Designing an antibody against a MerR-like DNA-binding domain

The target is a MerR-like protein domain with a helix-turn-helix, a common DNA-binding motif.

Target sequence: MQSRYTQVADAELLTVGQAAAELGVHGDTIRRWAKAGKIFEIRTPTGHRRFRAPDIAAIKNGDCSDPPGSE

The binder is an antibody Fv, and it starts as: VH: QVQLQESGGDLVKPGGSLRLSCAASGFTSTYSVMNWVRQAPGKGLEWLSSINDGGSYINYADSVKGRFTISRDNAKNSLYLQMNSLRAEDTAVYYCARIEIYSDVAAGFRYWGQGTLVTVSS VL: QSALTQPPSASGSPGQSVTISCTGTSSDIGYDDDVSWYQQHPGKAPKLMIYEDSHRPSGVPDRFSGSKSGNTASLTVSGLQAEDEADYFCSSTDANLRTVFGGGTKLTVL

Computed backbone of the complex, before any changes:
């Protein structure tokens, strides 16, 4: 499995808290969705979680159907 | 068992130089961020520098930028801190600490060495 | 970089609960969900007790809990035991991915 921690995003990156606020959910929900592969998670060079703003916007606007195993 | 072990702490005069090492053993993950953190006697923890496994990310605290250089040798599983232009306020125990980037602990300093003492005195 | 503010000391009797605060700014504690807490006994290296504001690594008892509101994080130690007597440090990462530690709190078990 290839490392993603050095990948440079081509869009604005959101923290867990920012992504959670955009979707109206708790930060633990964002973490759980990322672990399940339902949201693309980027790790900073220090291991912090980040999310691309367009990916979050797509979920907010209903462009992504309810993924299997989503809670 | 996993272990981090610092070495190279010594007594040096102000203006001097010293190189610290940290040997890592037993770790199976290839994706880590290595850190130097120091603690002056009776004081708190101060983060100094970080380096990722490829060396493409390096960062320094303002207090040491330009005087200290972090590096790593992945073939030897070793981390280094070259300290130049040492000052009395650099007197501290120096720890190496490891983040496992893709762990559930995320950016937490999960693993620490036991530290090595650097004393800068006339 | 700026230090996070912790009370220099805290105390409680065996079996009681103690809460240690850690106050920063919107550019560190308030920026991300990444507060960590470290326990340090005299002469020993720090040990990670809490990560990502409120989660415990494997092996840390559930009587240690973390929370955060705004720019203030809290570590609560319930059911105090003698071995909990130690220094406690909070940490966060700022928007530039630099780590910032609190000044530390010496917890005494009476």
């Amino acid at each position: 499995m290839q490392s993603r921690y050095t990948q440079v995003a081509d869009a604005e990156l959101l923290t867990v808290g920012q992504a959670a606020a955009e979707l109206g959910v708790h930060g633990d929900t964002i973490r759980r969705w990322a672990k399940a592969g339902k949201i693309f998670e980027i790790r900073t060079p220090t291991g912090h979680r980040r999310f691309r703003a367009p990916d979050i916007a797509a979920i907010k606007n209903g462009d992504c159907s309810d993924p299997p195993g989503s809670e | 068992q996993v272990q981090l072990q610092e070495s190279g702490g010594d007594l040096v005069k102000p203006g001097g130089s010293l190189r610290l090492s940290c040997a890592a053993s037993g770790f199976t993950s290839t994706y880590s961020v290595m850190n130097w953190v120091r603690q002056a006697p009776g004081k708190g923890l101060e983060w100094l520098s970080s380096i990722n496994d490829g060396g493409s990310y390096i960062n320094y605290a303002d207090s040491v930028k330009g005087r200290f250089t972090i590096s790593r040798d992945n073939a030897k599983n070793s981390l280094y801190l070259q300290m130049n232009s040492l000052r009395a306020e650099d007197t501290a125990v120096y720890y190496c600490a490891r983040i496992e980037i893709y762990s559930d602990v995320a950016a937490g300093f999960r693993y620490w060495g036991q530290g090595t003492l650097v004393t800068v005195s006339s | 970089q700026s230090a996070l503010t912790q009370p220099p000391s805290a105390s409680g009797s065996p079996g009681q609960s103690v809460t240690i605060s850690c106050t920063g700014t919107s550019s560190d504690i308030g920026y991300d969900d990444d507060v960590s807490w470290y326990q340090q006994h005299p002469g020993k290296a720090p040990k990670l007790m809490i990560y990502e504001d409120s989660h415990r690594p494997s092996g840390v008892p559930d009587r240690f809990s973390g929370s955060k509101s705004g720019n203030t994080a809290s570590l609560t130690v319930s059911g105090l035991q003698a071995e909990d007597e130690a220094d406690y440090f909070c940490s966060s990462t700022d928007a530039n991915l630099r780590t910032v530690f609190g000044g530390g709190t010496k917890l005494t078990v009476l």

The site spans helical residues (Val16, Gly17, Asp28, Arg31, Lys35), Thr15 in a loop, and two strands running from Arg43 to Arg50 that turn at Pro45 and Thr46. Binder residues are labelled heavy or light, and unlabelled ones belong to the target. Numbering runs sequentially along each chain rather than by an antibody convention. All structures and binding effects here come from computation, not measurement.

Each mutant is made from the running best, initially the starting design, and compared with it.

1. What does heavy Asn52 to Asp do in CDR-H2? Prediction: affinity rises, and this mutant becomes the running best. The asparagine only grazes Tyr5 and Pro45, and the aspartate only grazes Ser3 and Pro45, so contacts do not explain the gain. Added negative charge may suit this arginine-rich site.

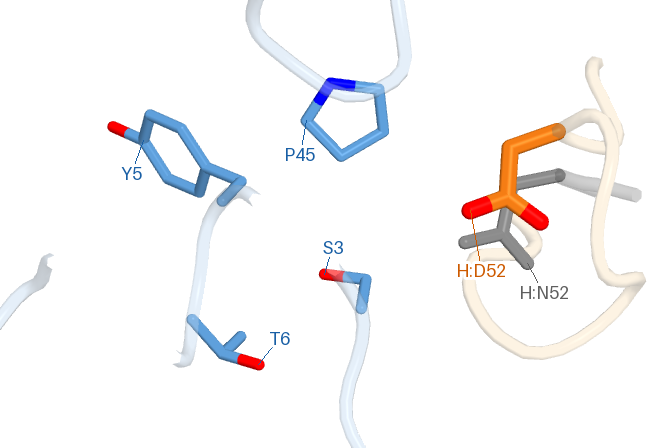
Heavy Asn52 to Asp near Ser3, Tyr5 and Pro45, with the old side chain gray, the new one orange and target residues blue. Each close-up shows one of several predicted models, with close polar atoms joined by dashes; the description keeps to bonds found in a majority of the models.

2. How does heavy Thr30 to Ser, in CDR-H1, fare? Prediction: affinity is about the same, and the running best stands. Neither residue makes steady contact with the target, so removing a methyl group here plausibly matters little.

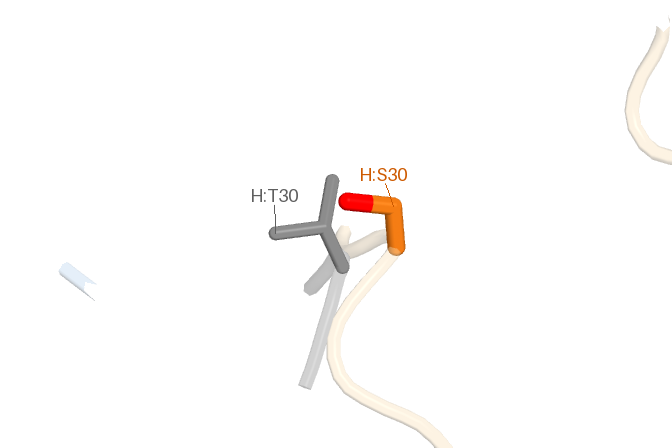
Heavy Thr30 to Ser, with no target residue close enough to draw.

3. What follows from heavy Phe109 to Met with light His55 to Glu? Prediction: the mutant is less likely to bind, by the model, and is dropped. Heavy 109 has no steady target contact in either form. Light His55 hydrogen-bonds to Asp28, whereas glutamate puts a like charge beside it, a probable source of repulsion. The salt bridges from heavy Asp104 to Lys35 and light Glu52 to Arg31 also disappear, although light Asp33 picks up Arg31.

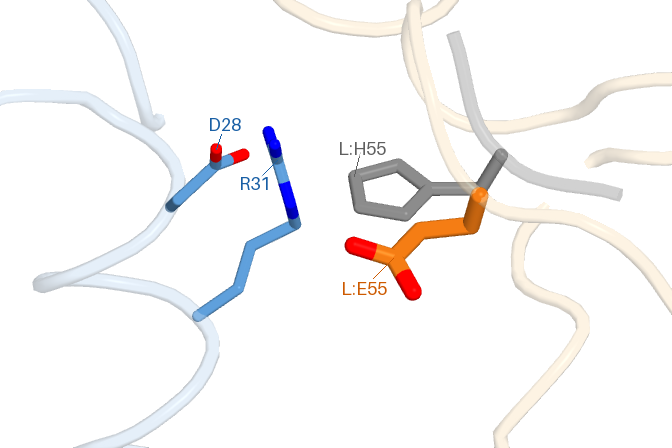
Light His55 to Glu near Asp28 and Arg31.

4. What happens with heavy Tyr57 to Phe and heavy Ile101 to Arg? Prediction: affinity rises, and both changes are carried forward. Heavy Phe57 keeps the ring against Pro45 and also touches Thr46. Heavy Arg101, in CDR-H3, retains the main-chain hydrogen bond to Arg43, adds bonds to the backbone of Arg43 and Thr44, and rests against Pro45. Arginine's long, donor-rich side chain suits exposed carbonyls, which may outweigh its charge, but the two changes are not separated here.

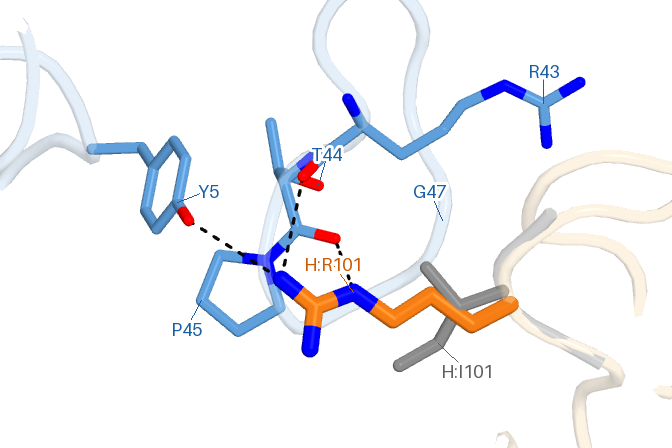
Heavy Ile101 to Arg near Arg43, Thr44 and Pro45.

5. How about heavy Gly108 to Ala with light Thr99 to Tyr? Prediction: by the model, binding is more likely, making this the running best. Heavy 108 stays off the target, though alanine might stiffen CDR-H3. In CDR-L3, light Tyr99 reaches Thr46, which the shorter threonine does not, and light Leu97 now lies against Thr46 and His48. Fuller packing around the turn is a plausible cause, though either change could contribute.

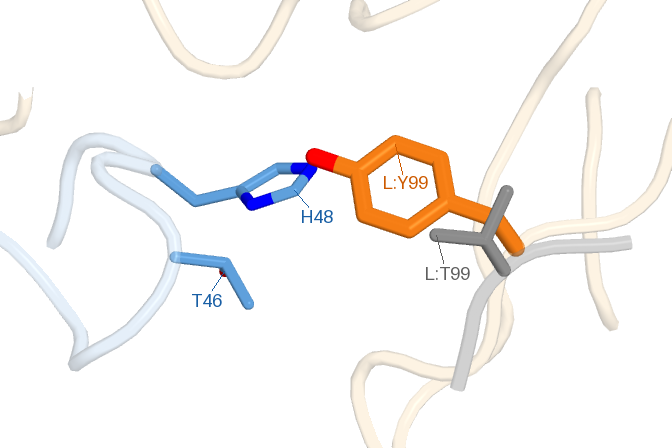
Light Thr99 to Tyr near Thr46 and His48.

6. What is the effect of heavy Asp104 to Tyr with light Tyr31 to Ser? Prediction: affinity falls sharply, so neither is kept. Heavy Tyr104 preserves the main-chain bond to Arg49 but has no charge to pair with Lys35. Light Ser31, in CDR-L1, only brushes Thr15, where the ring had packed. Heavy Val33 also leaves Pro45 and Thr46. Weakening separate parts of the interface at once may explain the size of the drop.

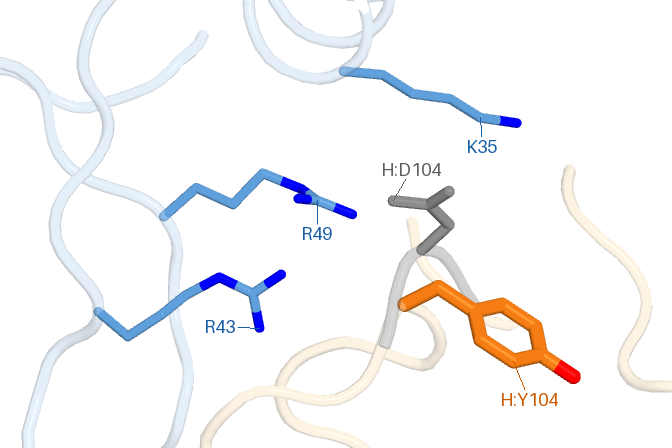
Heavy Asp104 to Tyr near Lys35, Arg43 and Arg49.

7. Where do light Tyr31 to Phe and light Asp32 to Asn lead? Prediction: affinity holds roughly level, and the running best is unchanged. Light Phe31 still packs against Thr15, suggesting that the hydroxyl is dispensable. Light Asn32 trades a salt bridge with Arg50 for a hydrogen bond, and shifts its packing from Thr15 to His48. A neutral partner for Arg50 seems adequate in this pairing.

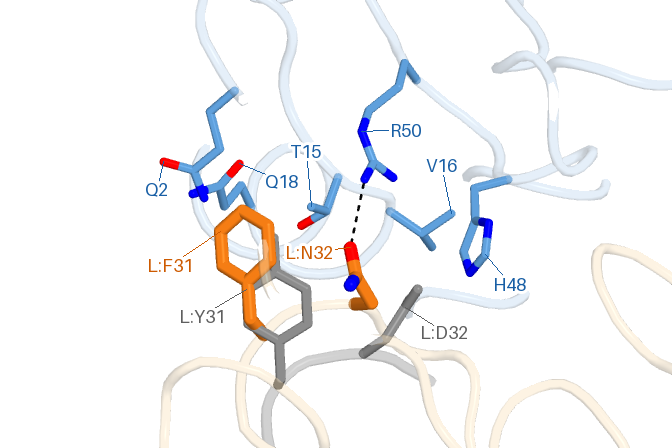
Light Tyr31 to Phe and light Asp32 to Asn near Thr15, His48 and Arg50.

8. What does heavy Arg101 to Pro do? Prediction: affinity falls, and the arginine stays. Proline keeps the main-chain bond to Arg43, but its side chain cannot donate hydrogen bonds to the backbone of Arg43 and Thr44, and it misses Pro45. Heavy Val33 and heavy Asp52 lose Pro45 too. This lone change supports a role for the arginine, although proline may also distort the loop.

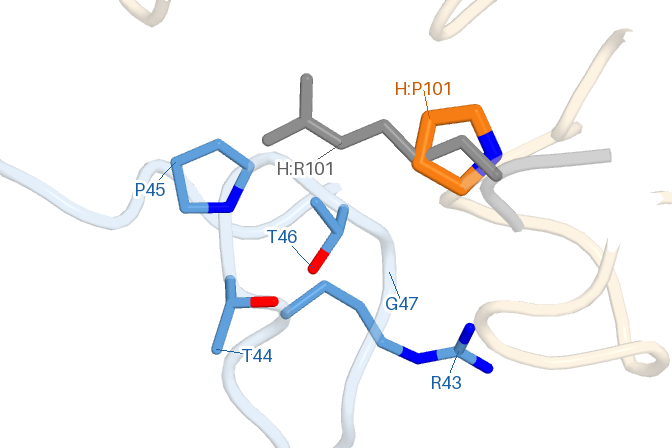
Heavy Arg101 to Pro near Arg43, Thr44 and Pro45.

9. How does heavy Phe57 to Val fare alongside light Asp33 to Ser? Prediction: the model finds binding far less likely, and the mutant is set aside. The smaller heavy Val57 still touches Pro45, while light Ser33 gives up the aspartate's hydrogen bond to the Gly17 backbone. The binder shifts on the target, and CDR-L1 loses its packing on Thr15 and its hydrogen bond to His48. Either original residue may help hold the pose.

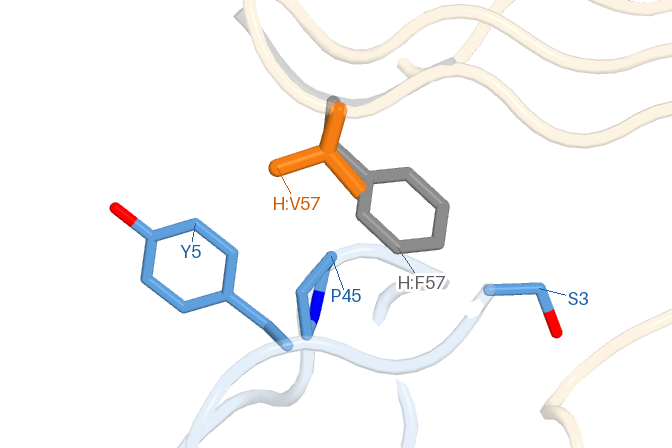
Heavy Phe57 to Val near Ser3, Tyr5 and Pro45, with the old binder laid onto the new pose.

10. What comes of light Asp33 to Tyr with light Leu97 to Ile? Prediction: affinity drops, leaving the running best in place. Light Tyr33 loses the Gly17 bond but spreads over Val16, Gly27, Asp28 and Arg31, hydrogen-bonding to Asp28. Light Ile97 keeps Thr46 but misses Thr44 and His48, perhaps because it branches closer to the backbone than leucine. Light Tyr99 also leaves Thr46. The new helix contacts apparently fail to repay these losses.

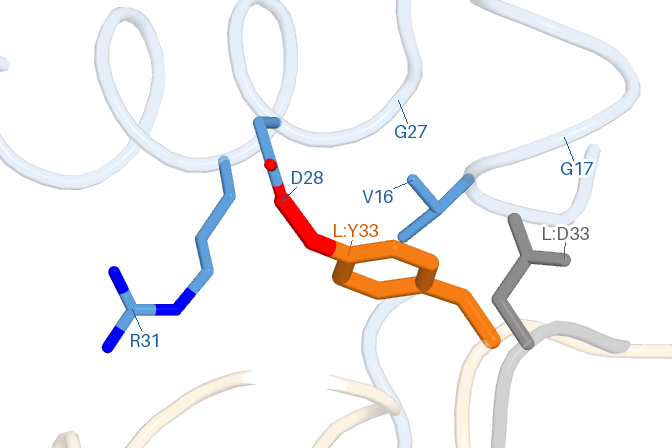
Light Asp33 to Tyr near Val16, Gly17, Asp28 and Arg31.

11. What happens with light Tyr31 to Phe and light Glu52 to Trp? Prediction: there is a large fall in affinity, and both are discarded. Light Phe31 keeps Thr15, as in mutant 7, so suspicion rests on light 52 in CDR-L2. Glutamate there forms salt bridges with Arg31 and Arg49, while tryptophan only lies against them. Light Asp33 and heavy Asp104 pair with those arginines instead, seemingly without making up the difference.

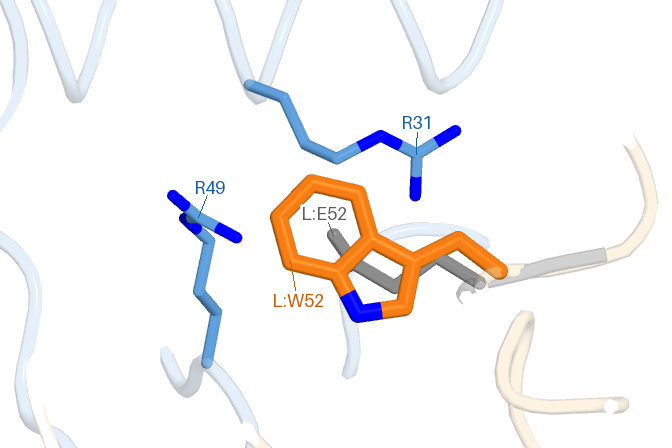
Light Glu52 to Trp near Arg31 and Arg49.

12. How do heavy Ala107 to Val and light Tyr99 to Asn compare with the running best? Prediction: binding is less likely, by the model, so they are not kept. Heavy Val107 keeps His48 and adds Gly47, but light Asn99 no longer reaches Thr46, and light Leu97 loses Thr44. This fits a benefit from the tyrosine ring, though crowding by valine is also possible.

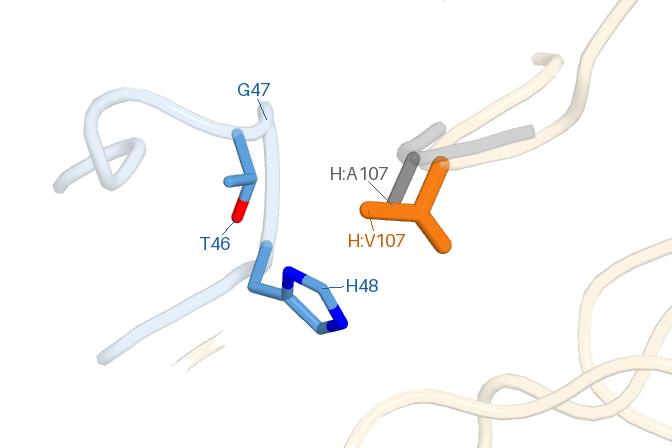
Heavy Ala107 to Val near Thr46, Gly47 and His48.

13. What do heavy Phe57 to Leu and light Tyr31 to Gly do together? Prediction: affinity falls steeply, and the running best remains. Heavy Leu57 still meets Pro45, but an aromatic face may fit proline better. Light Gly31 has no side chain to cover Thr15, and its neighbour light Asp32 loses both Thr15 and the Arg50 salt bridge. Glycine may loosen CDR-L1, but the loss cannot be assigned to one change.

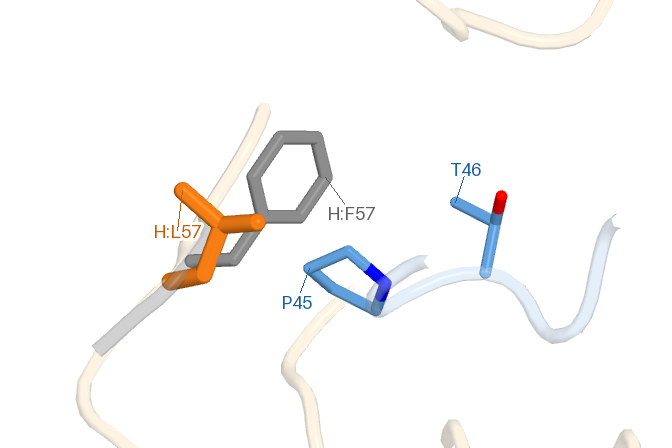
Heavy Phe57 to Leu near Pro45 and Thr46.

14. What results from heavy Val33 to Leu with light Asp34 to Glu? Prediction: affinity barely moves, and neither change is adopted. Heavy Leu33 holds Thr46 but not Pro45. Light Asp34 hydrogen-bonds to His48, whereas the longer glutamate forms a salt bridge with Arg31, as light Asp53 now does too. Light Tyr31 leaves Thr15. Gains and losses appear to cancel.

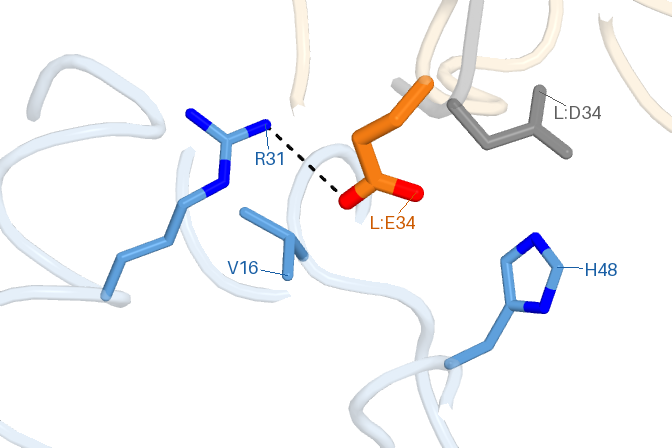
Light Asp34 to Glu near Val16, Arg31 and His48.

15. How does light Asp33 to Ile with light His55 to Asn turn out? Prediction: the model rates the mutant less likely to bind, and it goes no further. Isoleucine's side chain cannot hydrogen-bond to the Gly17 backbone. Asparagine loses the histidine's bonds, which in the running best reach both Asp28 and Arg31. Neither new residue makes steady target contact, so lost polar pairing is a likely cause.

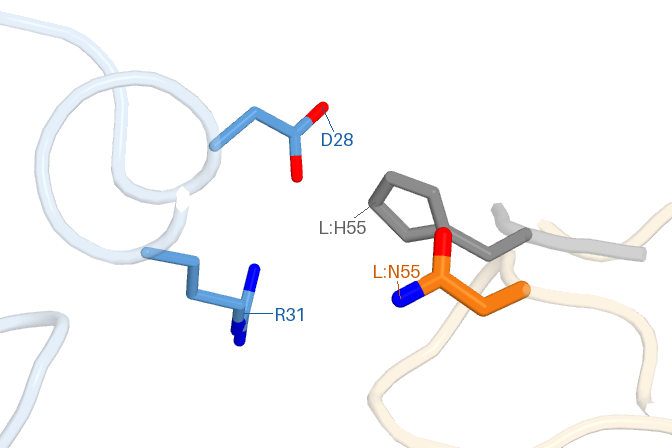
Light His55 to Asn near Asp28 and Arg31.

16. What about heavy Asp104 to Ser with heavy Ala107 to Thr? Prediction: affinity falls a long way, and both are left behind. Heavy Ser104 loses the Lys35 salt bridge and the main-chain bond to Arg49. Heavy Thr107, like valine earlier, touches Gly47 and His48. Both mutants lacking heavy Asp104 fare very poorly, suggesting that its charge matters, although each carries a second change.

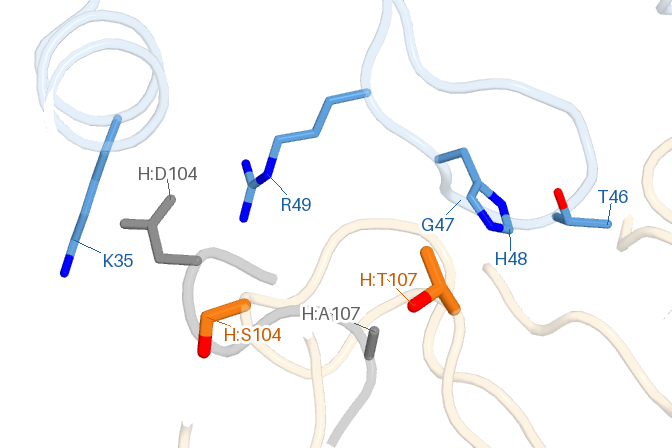
Heavy Asp104 to Ser and heavy Ala107 to Thr near Lys35, Gly47, His48 and Arg49.

17. What follows heavy Ser103 to Phe with light Thr93 to Arg? Prediction: binding is far less likely, by the model, and the mutant is rejected. Heavy Ser103 makes a main-chain bond to Arg43, and light Thr93 packs against and hydrogen-bonds to His48. The mutant cannot be placed on the target with confidence, so its contacts are unknown. Bulk at either position, or positive charge near Arg50, might be responsible.

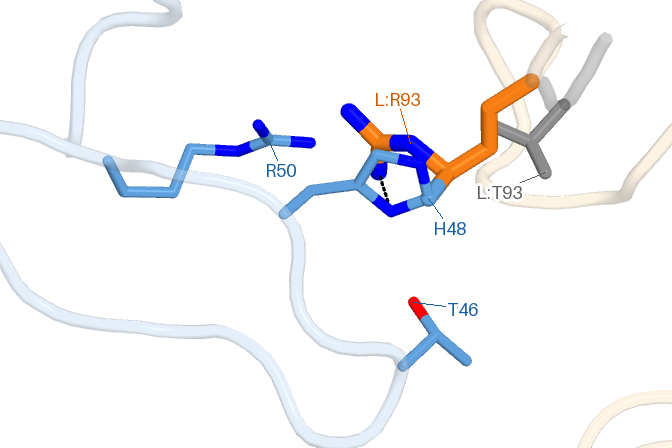
Light Thr93 to Arg, in an uncertain pose, near Thr46, His48 and Arg50.

18. What is the effect of light Glu52 to Gln with light His55 to Gln? Prediction: affinity falls, and the running best stands. Light Gln52 hydrogen-bonds to Arg49 but cannot form the salt bridges with Arg31 and Arg49. Light Gln55 merely skims Asp28. Since glutamine has nearly the shape of glutamate, the result suggests a role for charge at light 52, though losing the histidine may contribute as well.

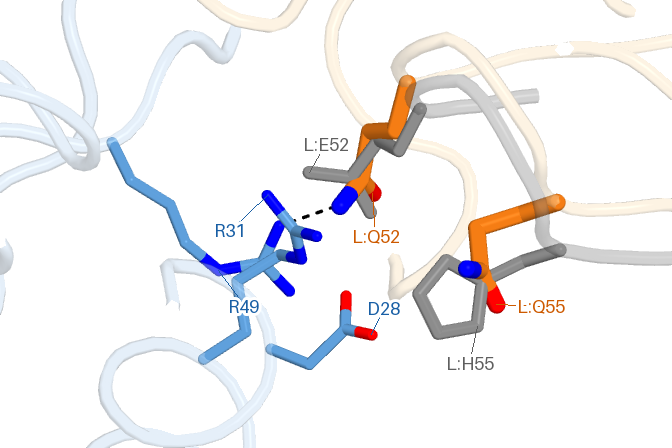
Light Glu52 to Gln and light His55 to Gln near Asp28, Arg31 and Arg49.

The best design overall is mutant 5, which carries heavy Asp52, heavy Phe57, heavy Arg101, heavy Ala108 and light Tyr99. It is far more likely to bind than the starting design, by the model, and its interface is predicted with confidence.

Final sequence: VH: QVQLQESGGDLVKPGGSLRLSCAASGFTSTYSVMNWVRQAPGKGLEWLSSIDDGGSFINYADSVKGRFTISRDNAKNSLYLQMNSLRAEDTAVYYCARIERYSDVAAAFRYWGQGTLVTVSS VL: QSALTQPPSASGSPGQSVTISCTGTSSDIGYDDDVSWYQQHPGKAPKLMIYEDSHRPSGVPDRFSGSKSGNTASLTVSGLQAEDEADYFCSSTDANLRYVFGGGTKLTVL

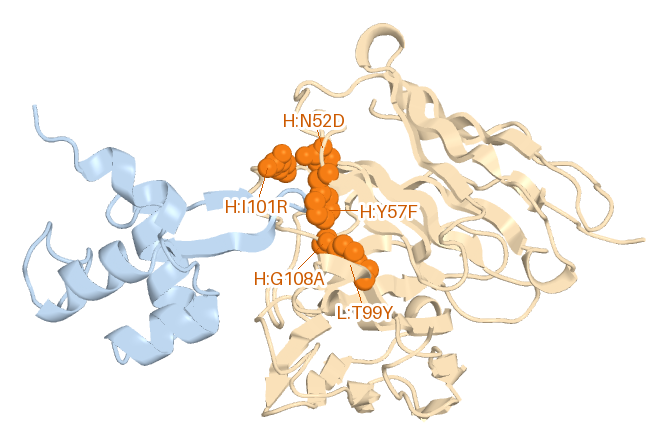
The final complex, with the target pale blue, the binder pale orange and side chains that differ from the start as orange spheres.

What does this target want from a binder? The predictions favor acids facing its basic side chains, especially light Glu52 at Arg31 and Arg49 and heavy Asp104 at Lys35. They favor heavy Arg101 for bonding to the backbone of Arg43 and Thr44, and heavy Asp52 for reasons that remain unclear. Around the turn they favor close packing, with an aromatic ring at heavy 57 on Pro45, and light Leu97 and light Tyr99 on Thr46. Near the helices they favor a ring at light 31 on Thr15, light Asp33 at the Gly17 backbone and light His55 at Asp28 and Arg31.

The predictions argue against neutralizing heavy 104 or light 52, placing an acid beside Asp28, shrinking those rings, putting proline at heavy 101, or enlarging the small residues at heavy 103 and light 93 together. Conservative changes look tolerable at heavy 30 and 33 and light 32 and 34. Because most changes come in pairs, much of this guidance for individual positions remains inference.